**Predicted effects of CDR substitutions in an antibody Fv against a Burkholderia dolosa lectin**

The target is a calcium-mediated lectin domain-containing protein from Burkholderia dolosa, and the sequence shown may be only one domain of it. The binder is an antibody Fv, a VH paired with a VL. Every structure and every verdict on binding below was computed; none was measured in an experiment.

Target sequence: MSASNTQISLQPNTRYGATVLVNSPVVQTVTLHIDGGNANGQQFVGSAASVTSNLGTYVFSTGASGKVTLDVTSDGASSSISVRDMLSSLGCVVAGASGKNDTHQLFNDALVVFNGPLK

Starting Fv, VH and VL: VH: EVQLVESGGGLVQPGGSLRLSCAASGFTLGDNRIHWVRQAPGQGLEWVAYIRAYYGLLSYADSVKGRFTISADTSKNTAYLQMNSLRAEDTAVYYCARLYVEQIGQVLYAKLDYWGQGTLVTVSS VL: DIQMTQSPSSLSASVGDRVTITCRASQSIGDFLAWYQQKPGKAPKLLIYSASTLASGVPSRFSGSRSGTDFTLTISSLQPEDFATYYCQQIDFPKMRMTFGQGTKVEIK

Predicted structure:
């Protein structure tokens, strides 16, 4: 059972950027798989103590399905993920993750921001 | 002066149990990632288990899952490896080591920077 | 699990020789690879981490490099104290697991 995996719908055949922010001393591993893309996916690994750290931006194109899969682990343990399409346009989609160690479940150990279409 | 000291090794019969200790000094064990790594006589290194005590996070190698239990007592600054259902192939020197992790800009750096001296476990009839 | 294939299993070399040891990962591991030196009866000693970063106090004759999933440890001019066994080690952060190569024993002729 793939409880940590979250499938996200984006616009099909469209260029996007994915930017990852982390806010946890527990190492966040964010893996992005593009349907119709590389089987290994793009991976971000990082941590932050009492700050927020920007792990950079990955530029990619969605396939015909527009689907991507997001997986987040916190020091190896599967995280829970919450996703919002901020303007109902698929132009700004935000995913937040909470590790099981986060008793408040704020979904801010890692944030993934999808911006598209890239102009 | 970071130090890790293993203890509790010895001779035990197959099917028996043994508890290893990893006493830490010079740093707070609960804030850090402690790993057990073993080495059978004349063989290479094999990762065994990991704990990060303050966050309640742990992981095991498949070869020991279900038989070994990693734990910590943060008030004693000590990690433990409880080894049950021991087999001859568990014979090894057991090391504990600290995984140090540091974020610099966009890059995460990680290294096993301190190792104990090891404690010998022999599983033999 | 990610497998690390280390080669050669042993080699003989003279003082002053350039020595090269390789590890290949079974899948992409980025730069999360370290190299260790171990002498008989001693714990491993860290040489290189993050594929190419020299650990503190390690002589500059040691270097590491990566090409895709292939990693190389180089000793530019072998010294008598470099007689030891060398291990590569990767960290699988998605699962917080580790794997070591099988080791390379370096013998001085």
């Amino acid at each position: 059972m793939s409880a940590s995996n979250t499938q996200i719908s984006l616009q099909p055949n469209t260029r996007y950027g994915a930017t990852v922010l982390v806010n946890s001393p527990v190492v966040q591993t964010v893996t992005l798989h593009i349907d119709g893309g590389n089987a290994n996916g793009q991976q971000f690994v990082g941590s932050a103590a009492s700050v927020t750290s920007n792990l950079g931006t990955y530029v990619f194109s969605t396939g015909a399905s527009g689907k991507v899969t997001l997986d987040v682990t916190s020091d190896g343990a599967s995280s829970s993920i919450s996703v919002r399409d901020m303007l109902s346009s698929l132009g700004c989609v935000v995913a937040g993750a909470s590790g099981k160690n986060d008793t408040h479940q704020l979904f801010n150990d890692a944030l993934v921001v999808f911006n598209g279409p890239l102009k | 002066e970071v130090q890790l000291v293993e203890s509790g090794g010895g001779l035990v019969q197959p099917g028996g149990s043994l508890r290893l200790s990893c006493a830490a000094s010079g740093f707070t064990l609960g804030d850090n990632r402690i790993h057990w790594v073993r080495q059978a006589p004349g063989q290479g290194l094999e990762w065994v288990a990991y704990i990060r005590a303050y966050y309640g996070l742990l992981s095991y190698a498949d070869s020991v899952k279900g038989r070994f239990t990693i734990s910590a007592d943060t008030s004693k600054n000590t990690a433990y490896l409880q080894m049950n259902s021991l087999r001859a192939e568990d014979t090894a020197v057991y090391y504990c080591a600290r995984l140090y992790v540091e974020q610099i800009g966009q890059v995460l750096y990680a290294k096993l920077d301190y190792w104990g001296q090891g404690t010998l476990v022999t599983v033999s009839s | 699990d990610i497998q690390m294939t280390q080669s050669p299993s042993s080699l003989s070399a003279s003082v002053g020789d350039r020595v090269t040891i390789t590890c290949r990962a079974s899948q992409s591991i980025g730069d999360f690879l370290a190299w260790y030196q171990q002498k008989p009866g001693k714990a491993p000693k860290l040489l290189i981490y993050s594929a190419s970063t020299l650990a503190s106090g390690v002589p500059s004759r040691f270097s590491g490099s990566r090409s895709g999933t292939d990693f190389t440890l180089t000793i530019s001019s072998l010294q008598p104290e470099d007689f030891a066994t060398y291990y590569c080690q990767q960290i699988d952060f998605p699962k917080m697991r580790m794997t070591f190569g099988q080791g390379t024993k370096v013998e001085i002729k």

Residues are numbered sequentially along each chain as shown, not by an antibody numbering scheme. The modelled site on the target combined strands and loops. One loop ran through Pro25, Val26 and Val27, and another carried Asp75, the acidic residue at the center of many contacts; Lys100 and Asn101 lay on a third. Strand residues, among them Thr29, Val45, Leu55 and Thr73, completed the surface.

In the starting model, VH Arg33 and Arg52 each formed a salt bridge with the target's Asp75 and a side-chain hydrogen bond to the backbone of Pro25. VH Tyr50 also hydrogen-bonded to Asp75. VH Tyr55 and Leu57 lay against the loops around Val26, while Gln103, Gln106 and Leu108 of CDR-H3 reached Ser47, Leu55 and the Val27/Val45 area. On the VL side, Phe32 and Phe93 covered Val45, Pro94 met Thr29 and Thr73, and Met96 touched Asp75. This was the first current lead.

The first mutant carried Y50E in VH. Model output for Y50E was severely impaired binding to the target, and the current lead stayed as it was. Position 50 is in CDR-H2, where the tyrosine hydrogen-bonded to the target's Asp75. The glutamate could not be placed with confidence, so its contacts are unknown. A likely reason for the loss is repulsion between two negative charges, Glu50 and Asp75.

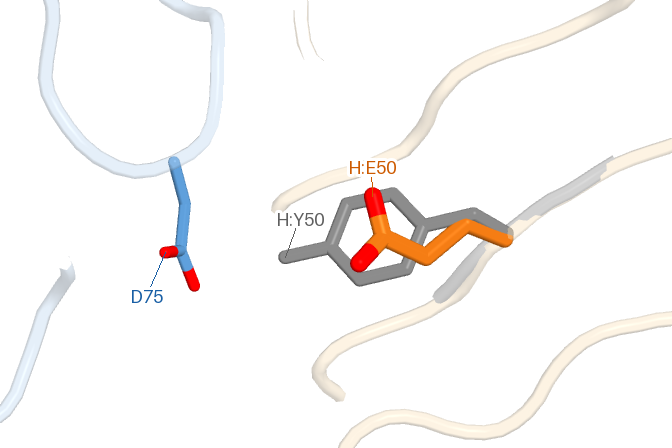
Close-up of VH Y50E, laid onto the earlier design's pose, with target residue Asp75. Only one of the repeated predictions is pictured each time, with dashes for its possible hydrogen bonds; the text goes by what most predictions agree on, which may be fewer bonds.

The next mutant carried V107T in VH. V107T was predicted to be roughly neutral for binding, and it was not carried forward. Val107 sits in CDR-H3 but made no steady contact with the target, and neither did the threonine. A small exchange of a methyl for a hydroxyl, away from the target, would be expected to matter little.

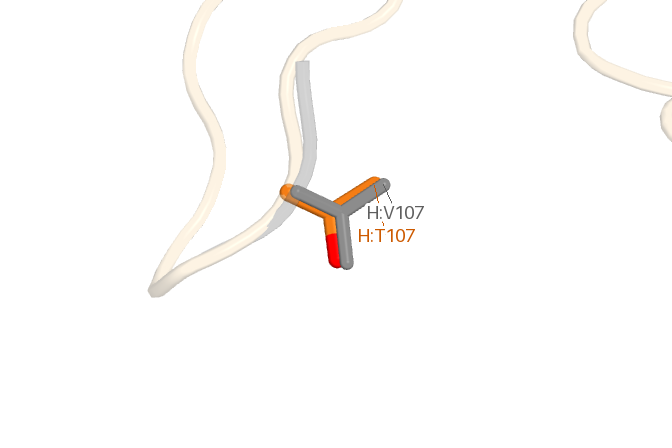
Close-up of VH V107T, where no target residue is close enough to be drawn.

The third mutant combined L57F + A110S, both in VH. Swapping in the pair was predicted to leave the Fv a stronger binder of the target, and it became the current lead. In CDR-H2, Leu57 had packed on Val26 and Asp75; Phe57 kept both and added Ser74, Ala77, Lys100 and Asn101. The backbone of VH Gly56 gained a hydrogen bond to Lys100, while Arg52 lost its bond to the backbone of Pro25. Residue 110, in CDR-H3, had no steady contact before or after. The larger, aromatic Phe57 probably helped by covering more surface, though the two substitutions were not separated.

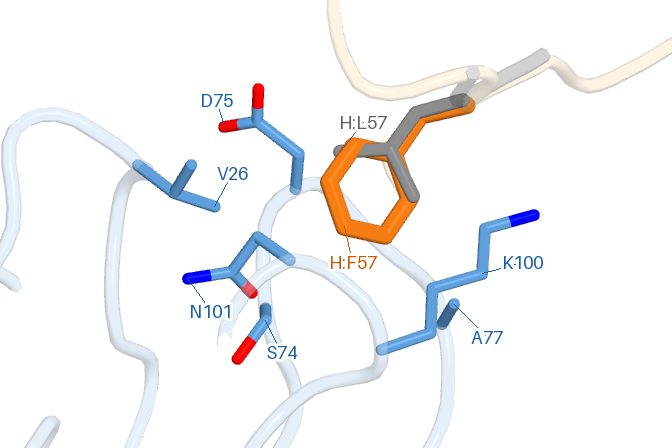
Close-up of VH L57F with target residues Val26, Ser74, Asp75, Ala77, Lys100 and Asn101.

Y50L in VH followed. Y50L, placed in the current lead, was predicted to shift binding unfavorably, and the lead was kept. Leu50 made no steady contact with the target, so the tyrosine's hydrogen bond to Asp75 was gone. Arg52 regained its bond to the Pro25 backbone, but Arg33 lost its own, and Tyr55 no longer packed on Asn101. Leucine has no polar group with which to answer Asp75, which plausibly accounts for the loss.

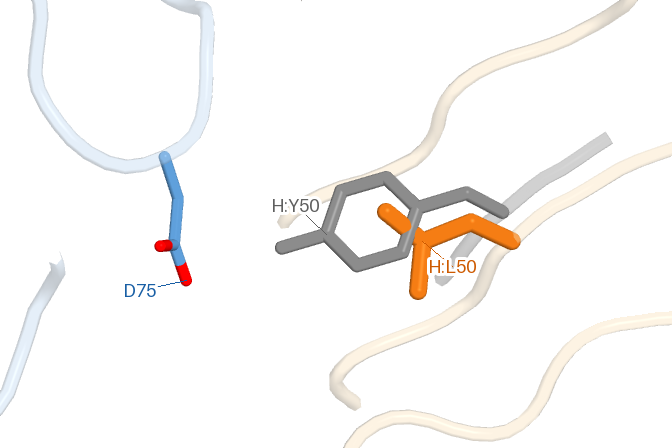
Close-up of VH Y50L with target residue Asp75.

The fifth mutant carried F93I in VL. The F93I form was predicted to grip the target far less tightly, and it was set aside. Position 93 is in CDR-L3, and both the phenylalanine and the isoleucine packed on the target's Val27 and Val45. The listed contacts therefore do not explain so large a drop. Loss of the flat aromatic ring is one possible cause.

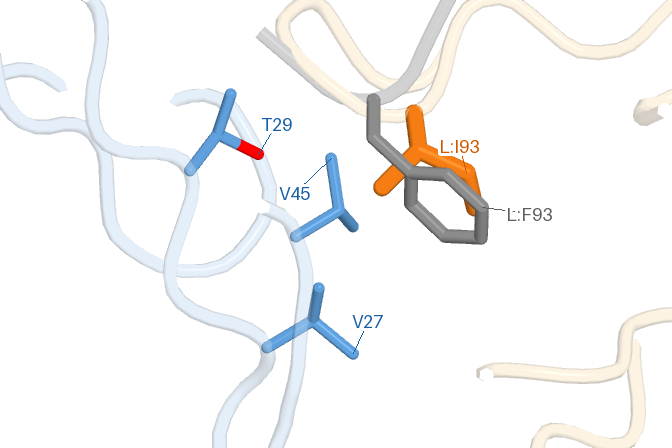
Close-up of VL F93I with target residues Val27, Thr29 and Val45.

Another VL mutant paired F32I + F93Y. Model output for the pair was impaired binding to the target, and the current lead was retained. Phe32, in CDR-L1, had packed on Val45; Ile32 had no steady contact. Tyr93 still packed on Val27 and Val45, as Phe93 had. The lost packing at position 32 may have contributed, but the result belongs to the pair, and the added hydroxyl at position 93 cannot be cleared or blamed.

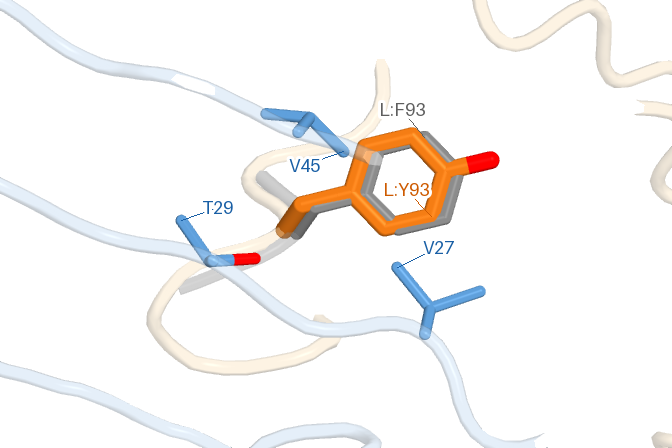
Close-up of VL F93Y with target residues Val27, Thr29 and Val45.

The next substitution was P94A in VL. P94A was predicted to be beneficial for binding relative to the current lead, and it was carried forward. Pro94, in CDR-L3, had packed on Thr29 and Gln43, with its backbone hydrogen-bonded to Thr73. Ala94 kept the Thr29 contact and the backbone bond but gave up Gln43. The contacts do not show a gain; perhaps a smaller side chain simply fitted better here.

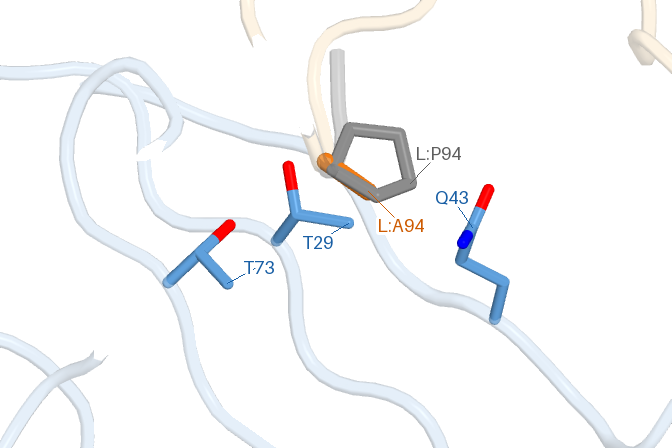
Close-up of VL P94A with target residues Thr29, Gln43 and Thr73.

Two VH substitutions in CDR-H2 were then joined, Y55F + F57Q. Swapping them in was predicted to leave a far weaker binder, so the current lead stood. Tyr55 had packed on Val26 and Asn101, and Phe57 on its broad patch from Val26 to Asn101. Neither replacement was placed confidently. Glutamine is polar and lacks an aromatic ring, so it was probably a poor substitute at 57, but the share due to Y55F is unknown.

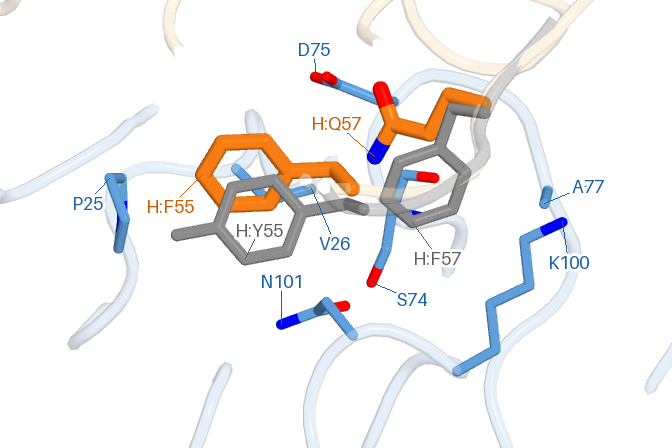
Close-up of VH F57Q and Y55F, laid onto the earlier design's pose, with target residues Pro25, Val26, Ser74, Asp75, Ala77, Lys100 and Asn101.

In CDR-H3, the mutant Q103S was modelled next. Q103S was predicted to leave binding about where it was, and it was not adopted. Gln103 had packed on the target's Gly46 and Ser47, and its side chain bonded to the Ser47 backbone. Ser103 kept that bond and added one to the Ser47 side chain, but lost the packing. Elsewhere, VL Phe93 gained a backbone-to-backbone hydrogen bond with Gly76, and VH Leu108 lost its contact with Gly46. The shorter polar residue may have balanced lost packing with new hydrogen bonding.

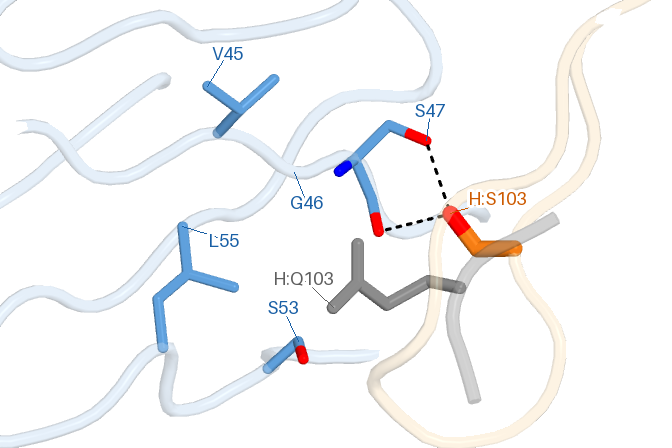
Close-up of VH Q103S with target residues Val45, Gly46, Ser47, Ser53 and Leu55.

The tenth mutant crossed the two chains, with VH Y55V + VL F93I. This form was predicted to grip the target much less tightly, and it was dropped. Tyr55 had packed on Val26 and Asn101; Phe93 had packed on Val27 and Val45, with its backbone bonded to Thr29. Neither new side chain had a reliable placement. Both substitutions removed an aromatic ring, a plausible common weakness. F93I alone had already been predicted to do great harm, so what Y55V added cannot be told.

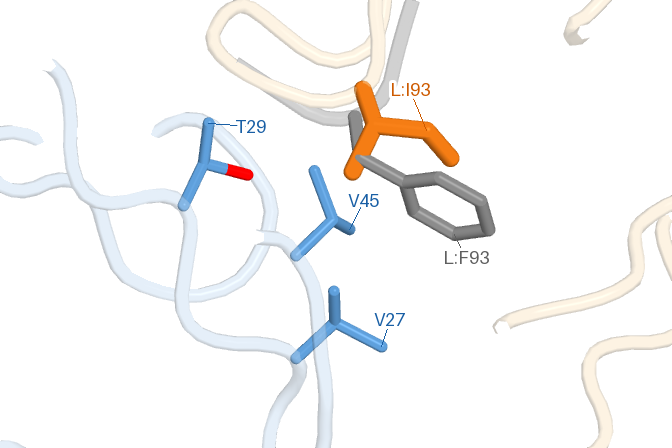
Close-up of VL F93I with target residues Val27, Thr29 and Val45.

VH position 50 was revisited with Y50T. Model output for Y50T was impaired binding to the target, and the current lead did not change. Thr50 made no steady contact, so the hydrogen bond to Asp75 was lost, although Tyr55 gained packing on Pro25. Threonine does carry a hydroxyl, but its side chain is much shorter than tyrosine's and probably could not reach.

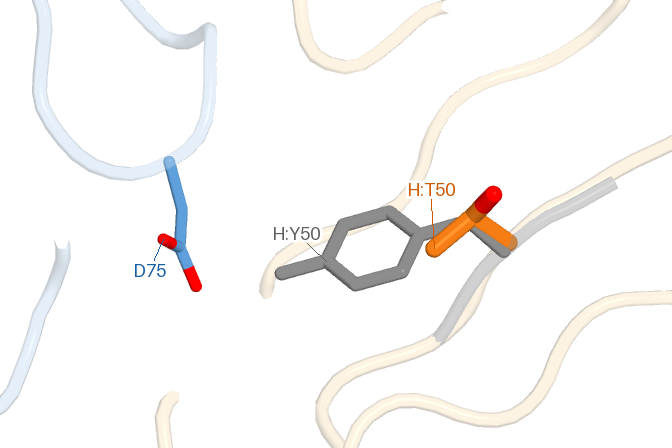
Close-up of VH Y50T with target residue Asp75.

VH F57E came next, this time as a single substitution. F57E was predicted to be strongly detrimental to binding, and it was rejected. Phe57 had packed on Val26, Ser74, Asp75, Ala77, Lys100 and Asn101; the glutamate had no trustworthy placement. A charged side chain is likely a poor replacement for an aromatic one that worked by broad packing, even with Lys100 nearby.

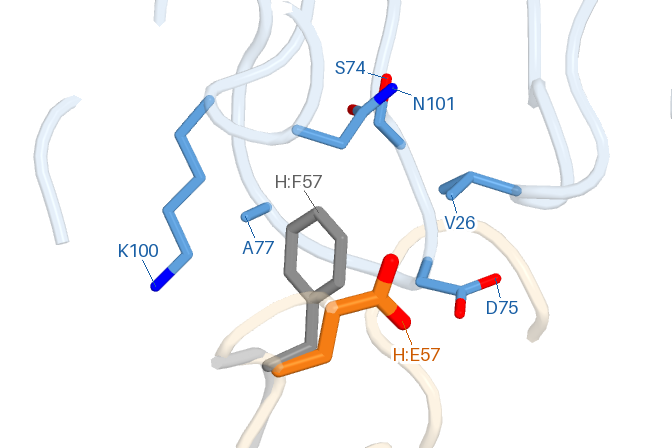
Close-up of VH F57E, laid onto the earlier design's pose, with target residues Val26, Ser74, Asp75, Ala77, Lys100 and Asn101.

A94I then tested a larger side chain in VL. Swapping in A94I was predicted to leave the Fv a weaker binder, and Ala94 remained. Ile94 packed on Thr29 and also on Gln43, and its backbone kept the hydrogen bond to Thr73. More contact thus came with a poorer prediction, which suggests that bulk was unwelcome at this position.

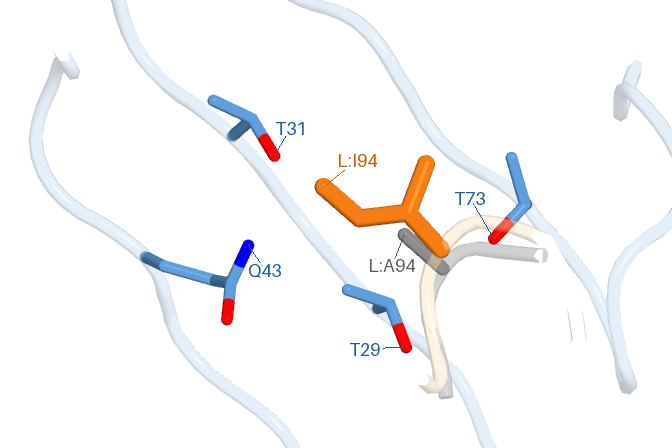
Close-up of VL A94I with target residues Thr29, Thr31, Gln43 and Thr73.

The VH substitution R52Y followed. R52Y, placed in the current lead, was predicted to shift binding favorably, and it became the new lead. Arg52, in CDR-H2, had formed a salt bridge with Asp75. Tyr52 made only slight contact with Pro25, Val26 and Asp75, but the neighboring Tyr50 gained a hydrogen bond to the Asp75 backbone. Arg33 still offered a positive charge to Asp75, which may be why a second arginine could be spared.

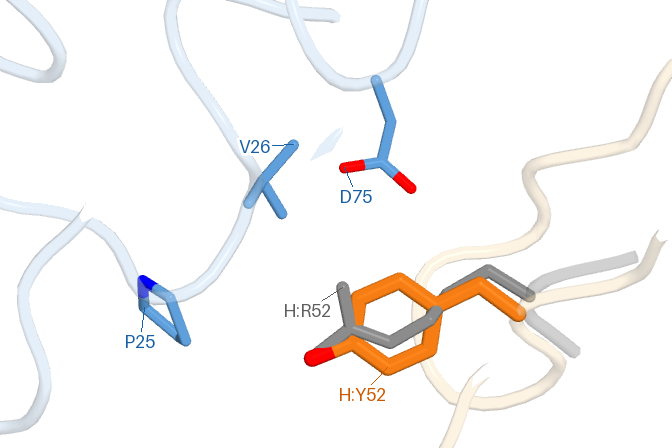
Close-up of VH R52Y with target residues Pro25, Val26 and Asp75.

The last mutant joined F32M + F93M in VL. The double mutant was predicted to grip the target less tightly, and the current lead was kept. Met32 still packed on Val45, and Met93 on Val27 and Val45, while the backbone bond of residue 93 moved from Gly76 to Thr29. With packing largely preserved, the loss of two aromatic rings is a reasonable suspect, but the two positions cannot be separated.

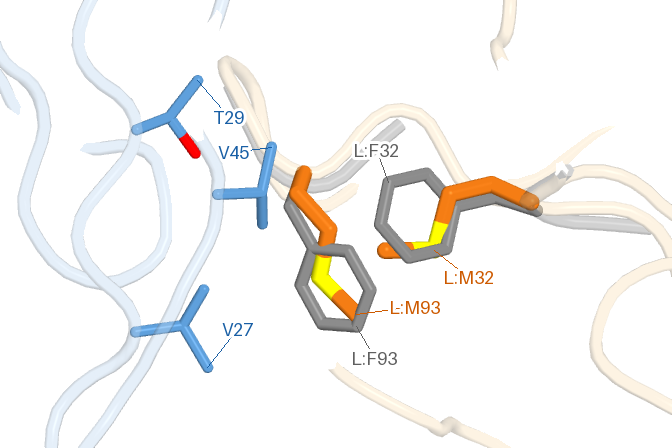
Close-up of VL F93M and F32M with target residues Val27, Thr29 and Val45.

The overall best was therefore the Fv carrying L57F + A110S + R52Y in VH and P94A in VL, predicted to bind far better than the starting design.

Final Fv, VH and VL: VH: EVQLVESGGGLVQPGGSLRLSCAASGFTLGDNRIHWVRQAPGQGLEWVAYIYAYYGFLSYADSVKGRFTISADTSKNTAYLQMNSLRAEDTAVYYCARLYVEQIGQVLYSKLDYWGQGTLVTVSS VL: DIQMTQSPSSLSASVGDRVTITCRASQSIGDFLAWYQQKPGKAPKLLIYSASTLASGVPSRFSGSRSGTDFTLTISSLQPEDFATYYCQQIDFAKMRMTFGQGTKVEIK

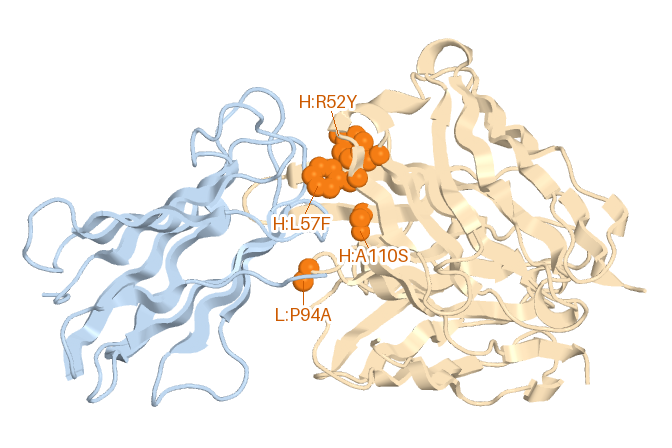
The whole final complex, with the target in pale blue, the binder in pale orange and the side chains that differ from the start as orange spheres.

Taken together, the predictions favor a binder that answers Asp75 with polar and positive groups and covers the neighboring loops with aromatic ones. At VH 50 they favor tyrosine, which hydrogen-bonds to Asp75; glutamate, leucine and threonine all fared worse, the acid worst. Arg33 supplied the salt bridge to Asp75 in the final model, though it was never varied, and tyrosine was preferred to a second arginine at VH 52.

At VH 57 the predictions favor a large aromatic side chain over the patch from Val26 to Asn101, and they warn against glutamate and probably glutamine. The gain over leucine came together with A110S, so it is not proven for phenylalanine alone. Tyr55 packed beside it, but was changed only in company, so its own weight remains open.

In VL, phenylalanine at 93 is favored against Val27 and Val45, and isoleucine there should be avoided. Tyrosine and methionine at 93 were tried only alongside changes at Phe32, which leaves both positions less certain. At VL 94 a small alanine was preferred to proline and isoleucine. VH 103 and 107 tolerated the changes tried, so the predictions offer little reason to alter them.